The target is a glycosyltransferase family 2 protein from Neisseria gonorrhoeae.

Target sequence: MQPLVSVLICAYNAEKYFAQSLSAVVNQTWRNLDILIVDDGSTDGTPAIARRFQEQDGRIRIISNPRNLGFIASLNIGLDELAKSGGGGYIARTDADDIASPGWIEKIVGEMEKDRSIIAMGAW

Starting nanobody, numbered sequentially along the chain: QVQLVESGGGLVQPRGSLRLSCAASGFTFPILFMSWYRQAPGKEREMVSTIRIKYGDTNYSDSVKGRFTISRDNAKNTVYLHMNSLKPEDTAVYYCNALSASEDPWGQGTQVTVSS

Computed backbone of the complex, before any changes:
Amino acid sequence: MQPLVSVLICAYNAEKYFAQSLSAVVNQTWRNLDILIVDDGSTDGTPAIARRFQEQDGRIRIISNPRNLGFIASLNIGLDELAKSGGGGYIARTDADDIASPGWIEKIVGEMEKDRSIIAMGAW
Amino acid sequence: QVQLVESGGGLVQPRGSLRLSCAASGFTFPILFMSWYRQAPGKEREMVSTIRIKYGDTNYSDSVKGRFTISRDNAKNTVYLHMNSLKPEDTAVYYCNALSASEDPWGQGTQVTVSS
């Protein structure tokens, strides 16, 4: 019924706000989500937060880089995984320290359906 | 203060039933998930069941699927674990957990013993 939306989150040493950021994604009004976290070799509590949420929410998948490779590398790793797994129609990206509004995904999908030339919208 | 109060444990015969309750209070952020975990003697604590409080969707470990049901009463901030067709291997201390954006407390645990 709802098209699948893949939410890509690249995280590095984000322990201060990451639980709040993930909470916002988990509780989006849009429920048909694939939540992909790329942890870029964090050295703080970030990976533990990601795993704790994954334990509770089966929509969450985690890729752990062996070390800090940088944002662009993490982004490409995440996009390659989404392309391989056949993630569906839409990709949304948010920062590991952003707190998305509850209707964020619903609004993005609504805008894309109005203008079919729009390929992707981020939370930037 | 954040508080989880469990009840409903006890001794039961094989193939019997029990209902566990867990009441939550004192949270400052909305609760995202409430879960039941269990720990048998000599084993690691394992997830049994979880429910997402906002939407009511549930998840179960393979070992309890079809036998256990988690449900919620949001007006009372309470979740229940209905356990049916109990087996001796279900004997454990059962713990309630609640996860919010900033809180991840555990209850004190309630003993469930299924006689062999």

All structures and outcomes here are computed predictions, and none has been tested by experiment.

## Candidate 1

Binding after F29S, R52F and D57E is predicted to improve. In the binder's CDR2, Arg52 hydrogen-bonds to the backbone of target Val26 but sits near the like charges of target Arg31 and Arg59. Phe52 removes that charge and rests against target Val26, Asn27 and Arg31, which plausibly helps, though the edits are not separated. Binder Glu57 keeps the salt bridge to target Arg31, and CDR1 position 29 makes no lasting contact either way. This becomes the working design.

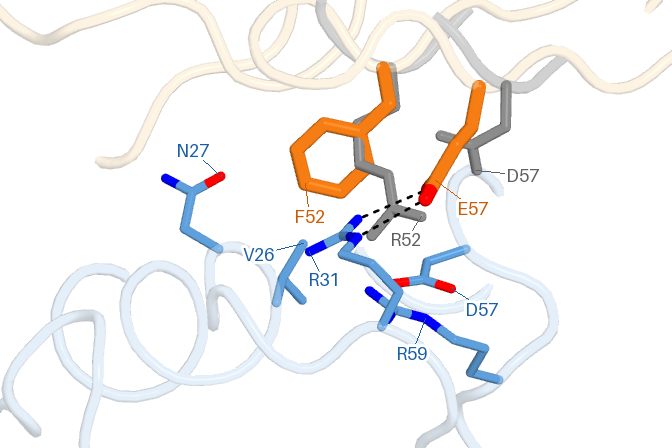
R52F and D57E near target Val26, Asn27 and Arg31, with old side chains in gray, new ones in orange and target residues in blue. These views use one predicted model apiece and draw its polar contacts as dashes; the description keeps to bonds found in a majority of the models.

## Candidate 2

Following E57V and A101H, predicted binding is greatly reduced. Valine cannot form the salt bridge of binder Glu57 and only grazes target Arg31. In CDR3, His101 lies against target Gln20 as alanine does, while binder Tyr55 loses its hold on target Asn27. The missing charge pair is a likely contributor, and both edits are dropped.

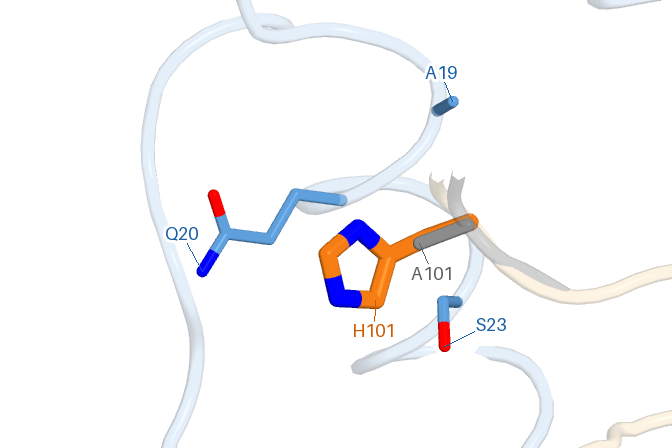
A101H beside target Ala19, Gln20 and Ser23.

## Candidate 3

The predicted effect of F52R, E57V and E103L is that binding gets much weaker. The model cannot place this binder reliably, so only the old contacts offer clues. The edits return a positive charge to the neighborhood of target Arg31 while removing the acid that pairs with it, probably a poor combination. Binder Glu103, in CDR3, has no stable contact to lose. The working design stands.

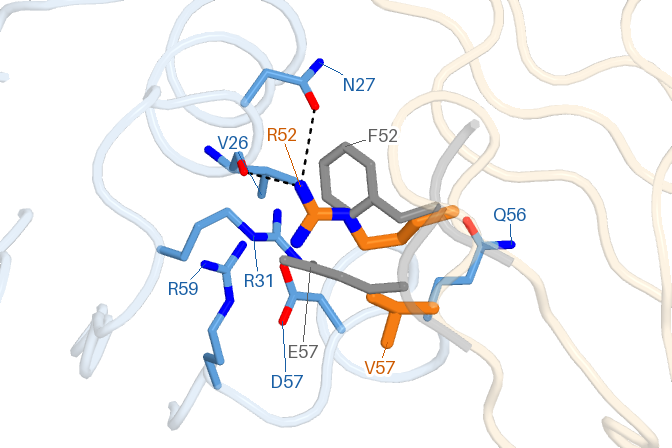
F52R and E57V near target Val26, Asn27, Arg31 and Arg59.

## Candidate 4

Bearing L32N, F33I and D104N, the binder is expected to bind far less strongly, and its position becomes uncertain. In the working design's CDR1, Leu32 covers target Ser23 and Phe53, and Phe33 lies across target Val26, Gln56 and Asp57. Binder Asp104, in CDR3, forms a salt bridge with target Arg52. Losing a hydrophobic side chain, an aromatic ring or a charge could each be costly. None of the edits is kept.

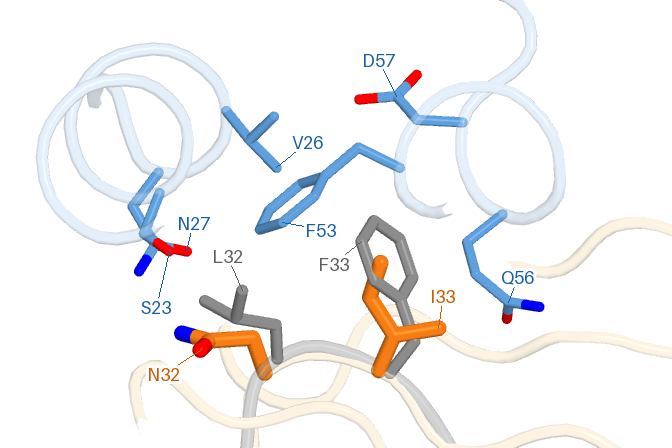
F33I and L32N laid onto the earlier design's pose, near target Ser23, Val26, Phe53 and Gln56.

## Candidate 5

According to the prediction, the Y55F and L99D variant binds far worse than the working design, with no dependable binding mode. Binder Tyr55 in CDR2 contacts target Asn27 and Arg31 and hydrogen-bonds to the Asn27 backbone; phenylalanine keeps its ring but lacks the hydroxyl. Binder Leu99 in CDR3 nestles among target Arg52, Phe53 and Gln56, where a charged aspartate may be expensive to strip of water. Both edits are discarded.

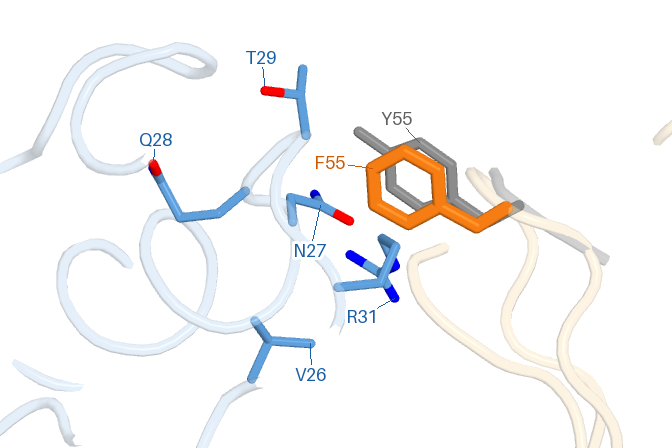
Y55F laid onto the earlier design's pose, near target Asn27, Gln28 and Arg31.

## Candidate 6

Binding after S35N and F52I is predicted to deteriorate. In CDR1, Asn35 hydrogen-bonds to target Gln56 just as serine does. Binder Ile52, however, gives up phenylalanine's contact with target Val26 and only brushes Asn27, Arg31, Asp57 and Arg59. Although binder Lys54 gains contact with target Asn27, the result suggests that hydrophobicity alone is not enough at position 52. The working design is unchanged.

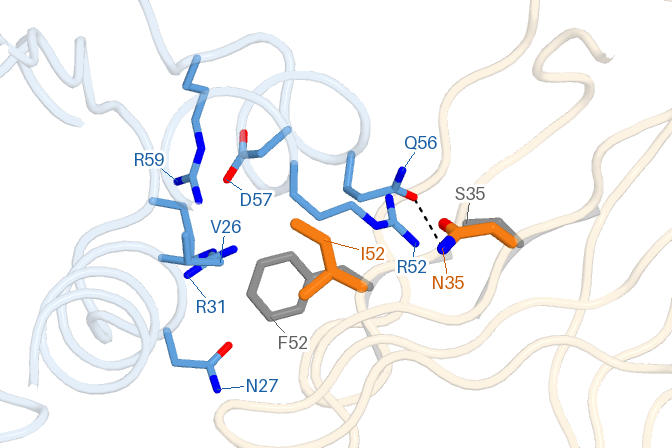
F52I and S35N with target Val26, Asn27, Arg31 and Gln56.

## Candidate 7

Following F33H, T50V and Y55K, predicted binding is sharply reduced, and no trustworthy complex emerges. Histidine makes the binder ring over target Val26 smaller and more polar. Valine resembles CDR2 Thr50 in shape but cannot make its side-chain hydrogen bond to target Gln56. Lysine replaces the binder ring against target Arg31 with a like charge. Any of these could be responsible, and none is carried forward.

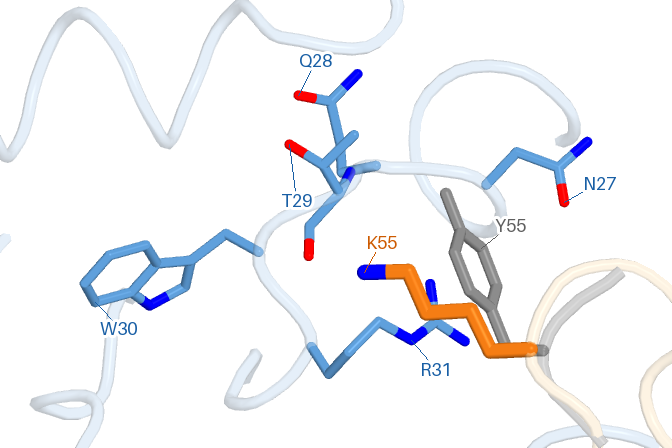
Y55K laid onto the earlier design's pose, near target Asn27, Gln28 and Arg31.

## Candidate 8

The predicted effect of S35Y and T50Q is that binding gets much weaker. Binder Ser35 and Thr50 both hydrogen-bond to target Gln56 in the working design. Their replacements can form hydrogen bonds too, but are larger, and the bulky tyrosine in particular may crowd the site. The model settles on no clear arrangement that could confirm this, and the edits are set aside.

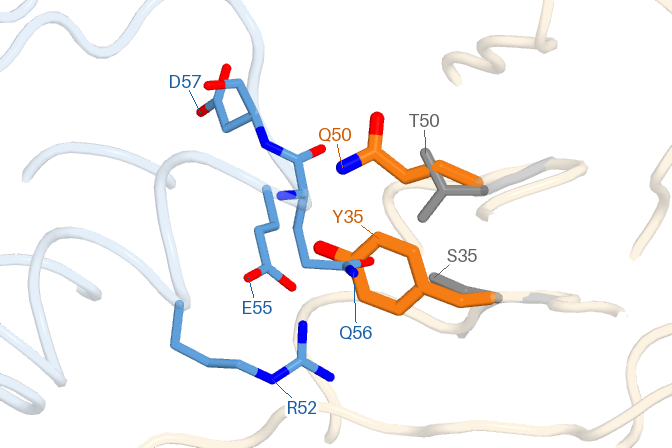
S35Y and T50Q laid onto the earlier design's pose, near target Glu55, Gln56 and Asp57.

## Candidate 9

Bearing T50L and Y55Q, the binder is predicted to bind much less strongly and cannot be positioned with confidence. Leucine offers no polar group to replace binder Thr50's bond to target Gln56. Glutamine is polar but lacks the broad face that binder Tyr55 presents to target Asn27 and Arg31. Either loss may matter, and the working design stays as it is.

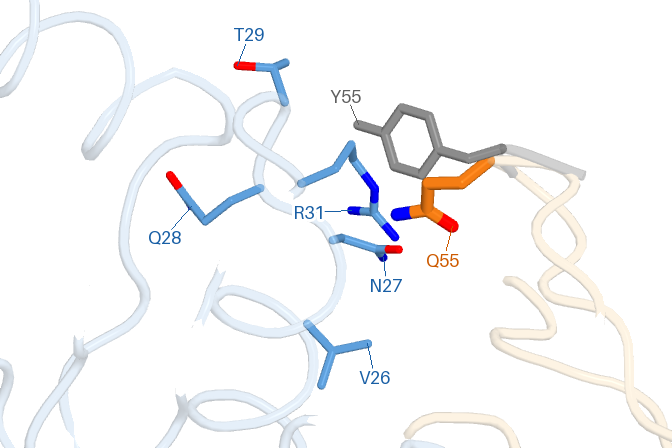
Y55Q laid onto the earlier design's pose, near target Val26, Asn27 and Arg31.

## Candidate 10

According to the prediction, the T50K and E57D variant binds better than the working design. Where binder Thr50 hydrogen-bonds to target Gln56, the longer Lys50 lies along that residue and bonds to the backbone of target Glu55 and Gln56. Backbone carbonyls at the end of a helix are good partners for a lysine amine, which may explain the gain.

Binder Asp57 preserves the salt bridge to target Arg31. Meanwhile, binder Leu32 and Lys54 take over from Tyr55 in contacting target Asn27. Both edits enter the working design.

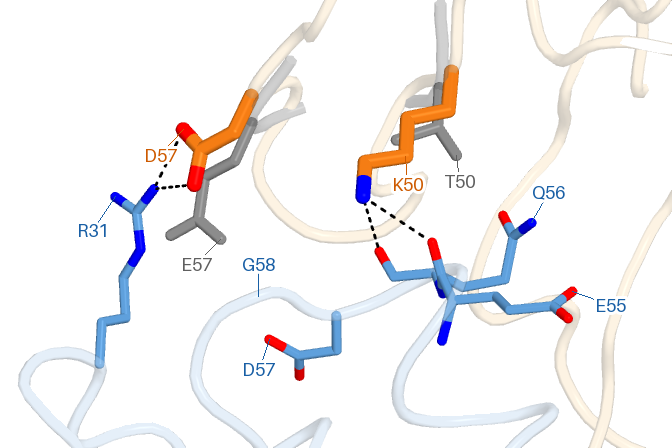
T50K and E57D with target Arg31, Glu55 and Gln56.

## Candidate 11

Binding after K50T and D57Q is predicted to deteriorate severely. Binder Thr50 recovers its bond to target Gln56 but gives up lysine's backbone bonds, and neutral Gln57 hardly reaches target Arg31. This sequence differs from candidate 1 only in having glutamine for glutamate at 57, yet it trails the working design by a wider margin, suggesting that the negative charge matters. Neither edit is retained.

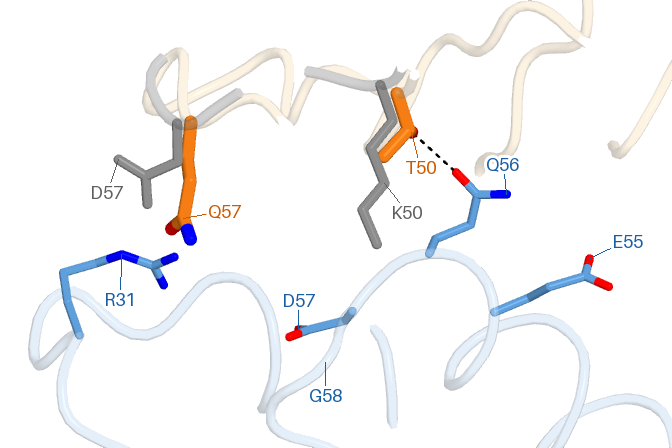
K50T and D57Q with target Arg31, Glu55 and Gln56.

## Candidate 12

Following K50R and S100R, modelled binding is greatly reduced. Binder Arg50 still contacts and hydrogen-bonds to target Gln56, but lysine's backbone bonds disappear. In CDR3, Ser100 only skims target Phe53, whereas Arg100 makes a backbone hydrogen bond to target Arg52.

Small contacts appear elsewhere, but binder Phe33 leaves target Val26, and binder Asn97 and framework Tyr37 lose bonds to target Arg52 and Gln56, respectively. The bulky arginines may be unsettling the fit, and both are dropped.

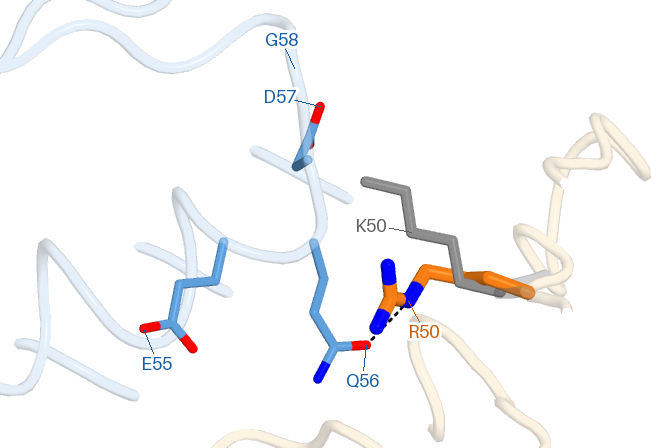
K50R beside target Glu55, Gln56 and Asp57.

## Candidate 13

The predicted effect of F52N and D57E is that binding gets stronger. Binder Phe52, which by now contacts only target Val26, gives way to an asparagine that hydrogen-bonds to target Asn27. Binder Glu57 maintains the salt bridge to target Arg31.

Binder Tyr55 regains its contact and backbone bond with target Asn27, while Leu32, Lys50 and Lys54 give up some interactions. A neutral amide seems well matched to this polar spot, although the longer acid may share the credit. This becomes the working design.

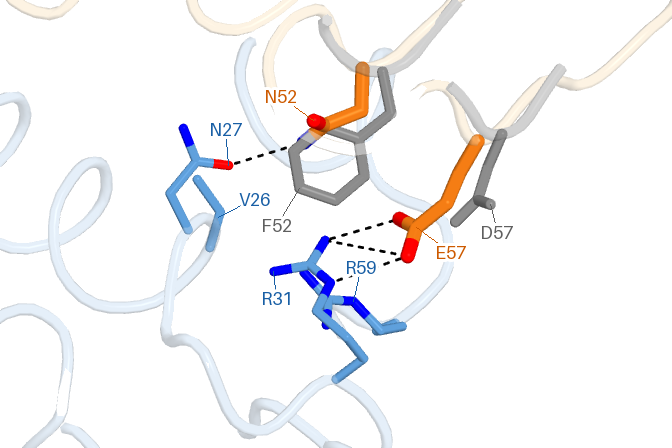
F52N and D57E with target Val26, Asn27 and Arg31.

## Candidate 14

Bearing S35N and D104E, the binder is expected to bind far less strongly. Binder Glu104 keeps the salt bridge to target Arg52, but its extra length brings it near the like charge of target Glu55. Binder Asn35 turns serine's faint contact with target Gln56 into a hydrogen bond, and binder Asn97 also bonds there.

However, binder Tyr37 loses its bonds to target Glu55 and Gln56, and Lys50 no longer lies against Gln56. Repulsion and a disturbed network probably outweigh the new bonds, and neither edit is kept.

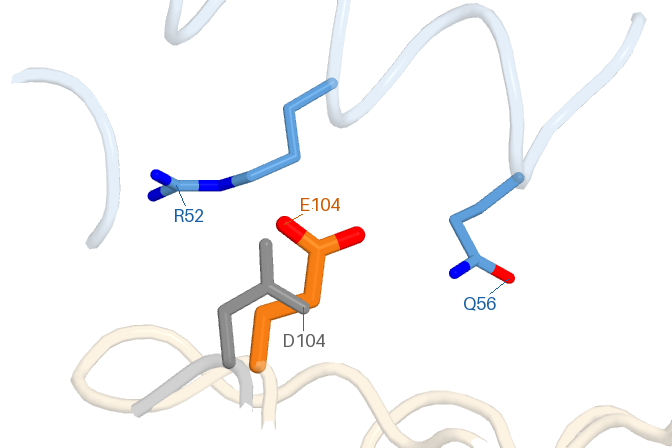
D104E with target Arg52 and Gln56.

## Candidate 15

According to the prediction, the F33Y, E57V and D104S variant binds far worse than the working design, without a well-defined placement. The edits remove the binder acids that pair with target Arg31 and Arg52, a plausible reason for the decline. The effect of adding a hydroxyl to the binder ring over target Val26, Gln56 and Asp57 cannot be read separately. The working design holds.

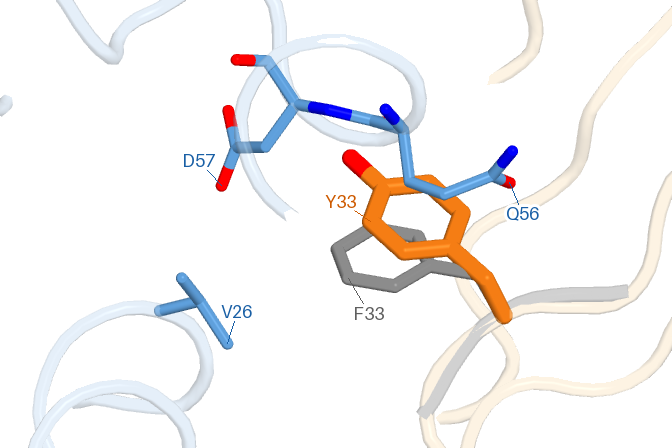
F33Y laid onto the earlier design's pose, near target Val26, Gln56 and Asp57.

## Candidate 16

Binding after L32I, Y55K and D104Q is predicted to deteriorate greatly, and the modelled complex is unreliable. Isoleucine branches differently from binder Leu32, which fits against target Ser23, Val26 and Phe53. Lysine removes the binder ring beside target Asn27 and Arg31, and glutamine removes the charge facing target Arg52. The cost cannot be divided among the edits, and all are discarded.

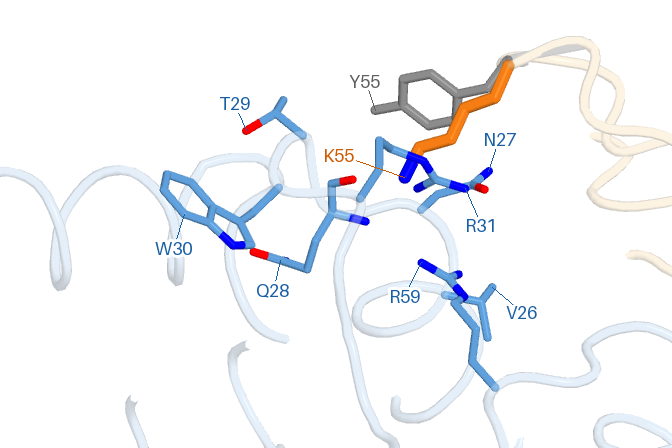
Y55K laid onto the earlier design's pose, near target Asn27, Gln28 and Arg31.

## Candidate 17

Following N52L, L99Y and A101L, predicted binding is much reduced, with no convincing docked arrangement. Leucine cannot reproduce binder Asn52's side-chain bond to target Asn27. The CDR3 edits add bulk where binder Leu99 meets target Arg52, Phe53 and Gln56 and where Ala101 meets target Gln20, so crowding is also possible. The working design is retained.

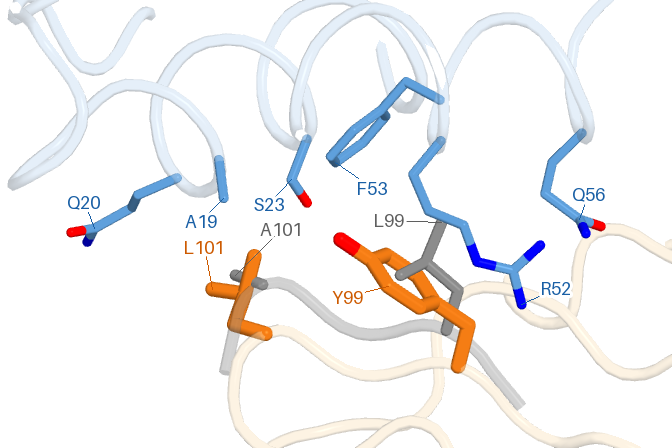
L99Y and A101L near target Gln20, Arg52, Phe53 and Gln56.

## What the predictions favor

The best design overall is candidate 13, which differs from the start by F29S, T50K, R52N and D57E. It has a confidently modelled interface and is predicted to bind far better than the starting nanobody.

Final sequence: QVQLVESGGGLVQPRGSLRLSCAASGFTSPILFMSWYRQAPGKEREMVSKINIKYGETNYSDSVKGRFTISRDNAKNTVYLHMNSLKPEDTAVYYCNALSASEDPWGQGTQVTVSS

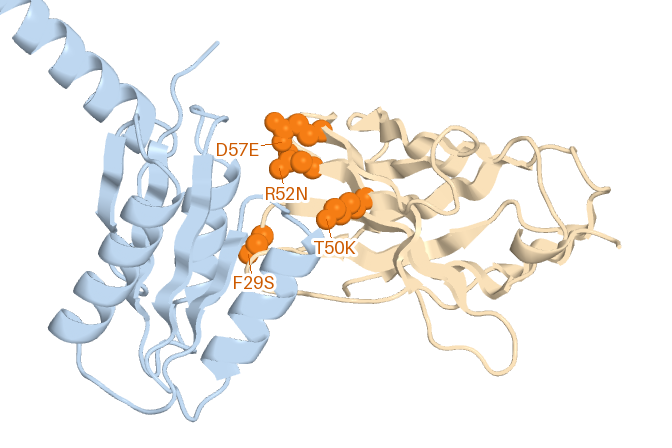
The whole final complex, with the target in pale blue, the binder in pale orange and side chains that differ from the start as orange spheres.

The predictions favor a binder that meets target Arg31 and Arg52 with acids: aspartate or glutamate at binder position 57, and aspartate at 104. Between these sites, they favor hydrophobic cover from binder Leu32, Phe33 and Leu99 over target Val26, Phe53 and their neighbors, with a small Ala101 against target Gln20.

Polar contacts complete the interface. Binder Lys50 reaches the backbone of target Glu55, Tyr37 bonds to target Glu55 and Gln56, and Asn97 bonds to target Arg52. Along the target's Asn27 to Arg31 stretch, the preferred binder residues are a neutral Asn52 and an aromatic, hydrogen-bonding Tyr55, with Lys54 alongside.

The predictions discourage neutralizing either acid, placing positive charge near target Arg31, making the hydrophobic residues polar, and enlarging binder positions 35, 99, 100 or 101. Even lysine to arginine at 50 and aspartate to glutamate at 104 occur in much poorer candidates. Because every candidate combines edits, these preferences are inferences from recurring patterns, and each position's own contribution remains uncertain.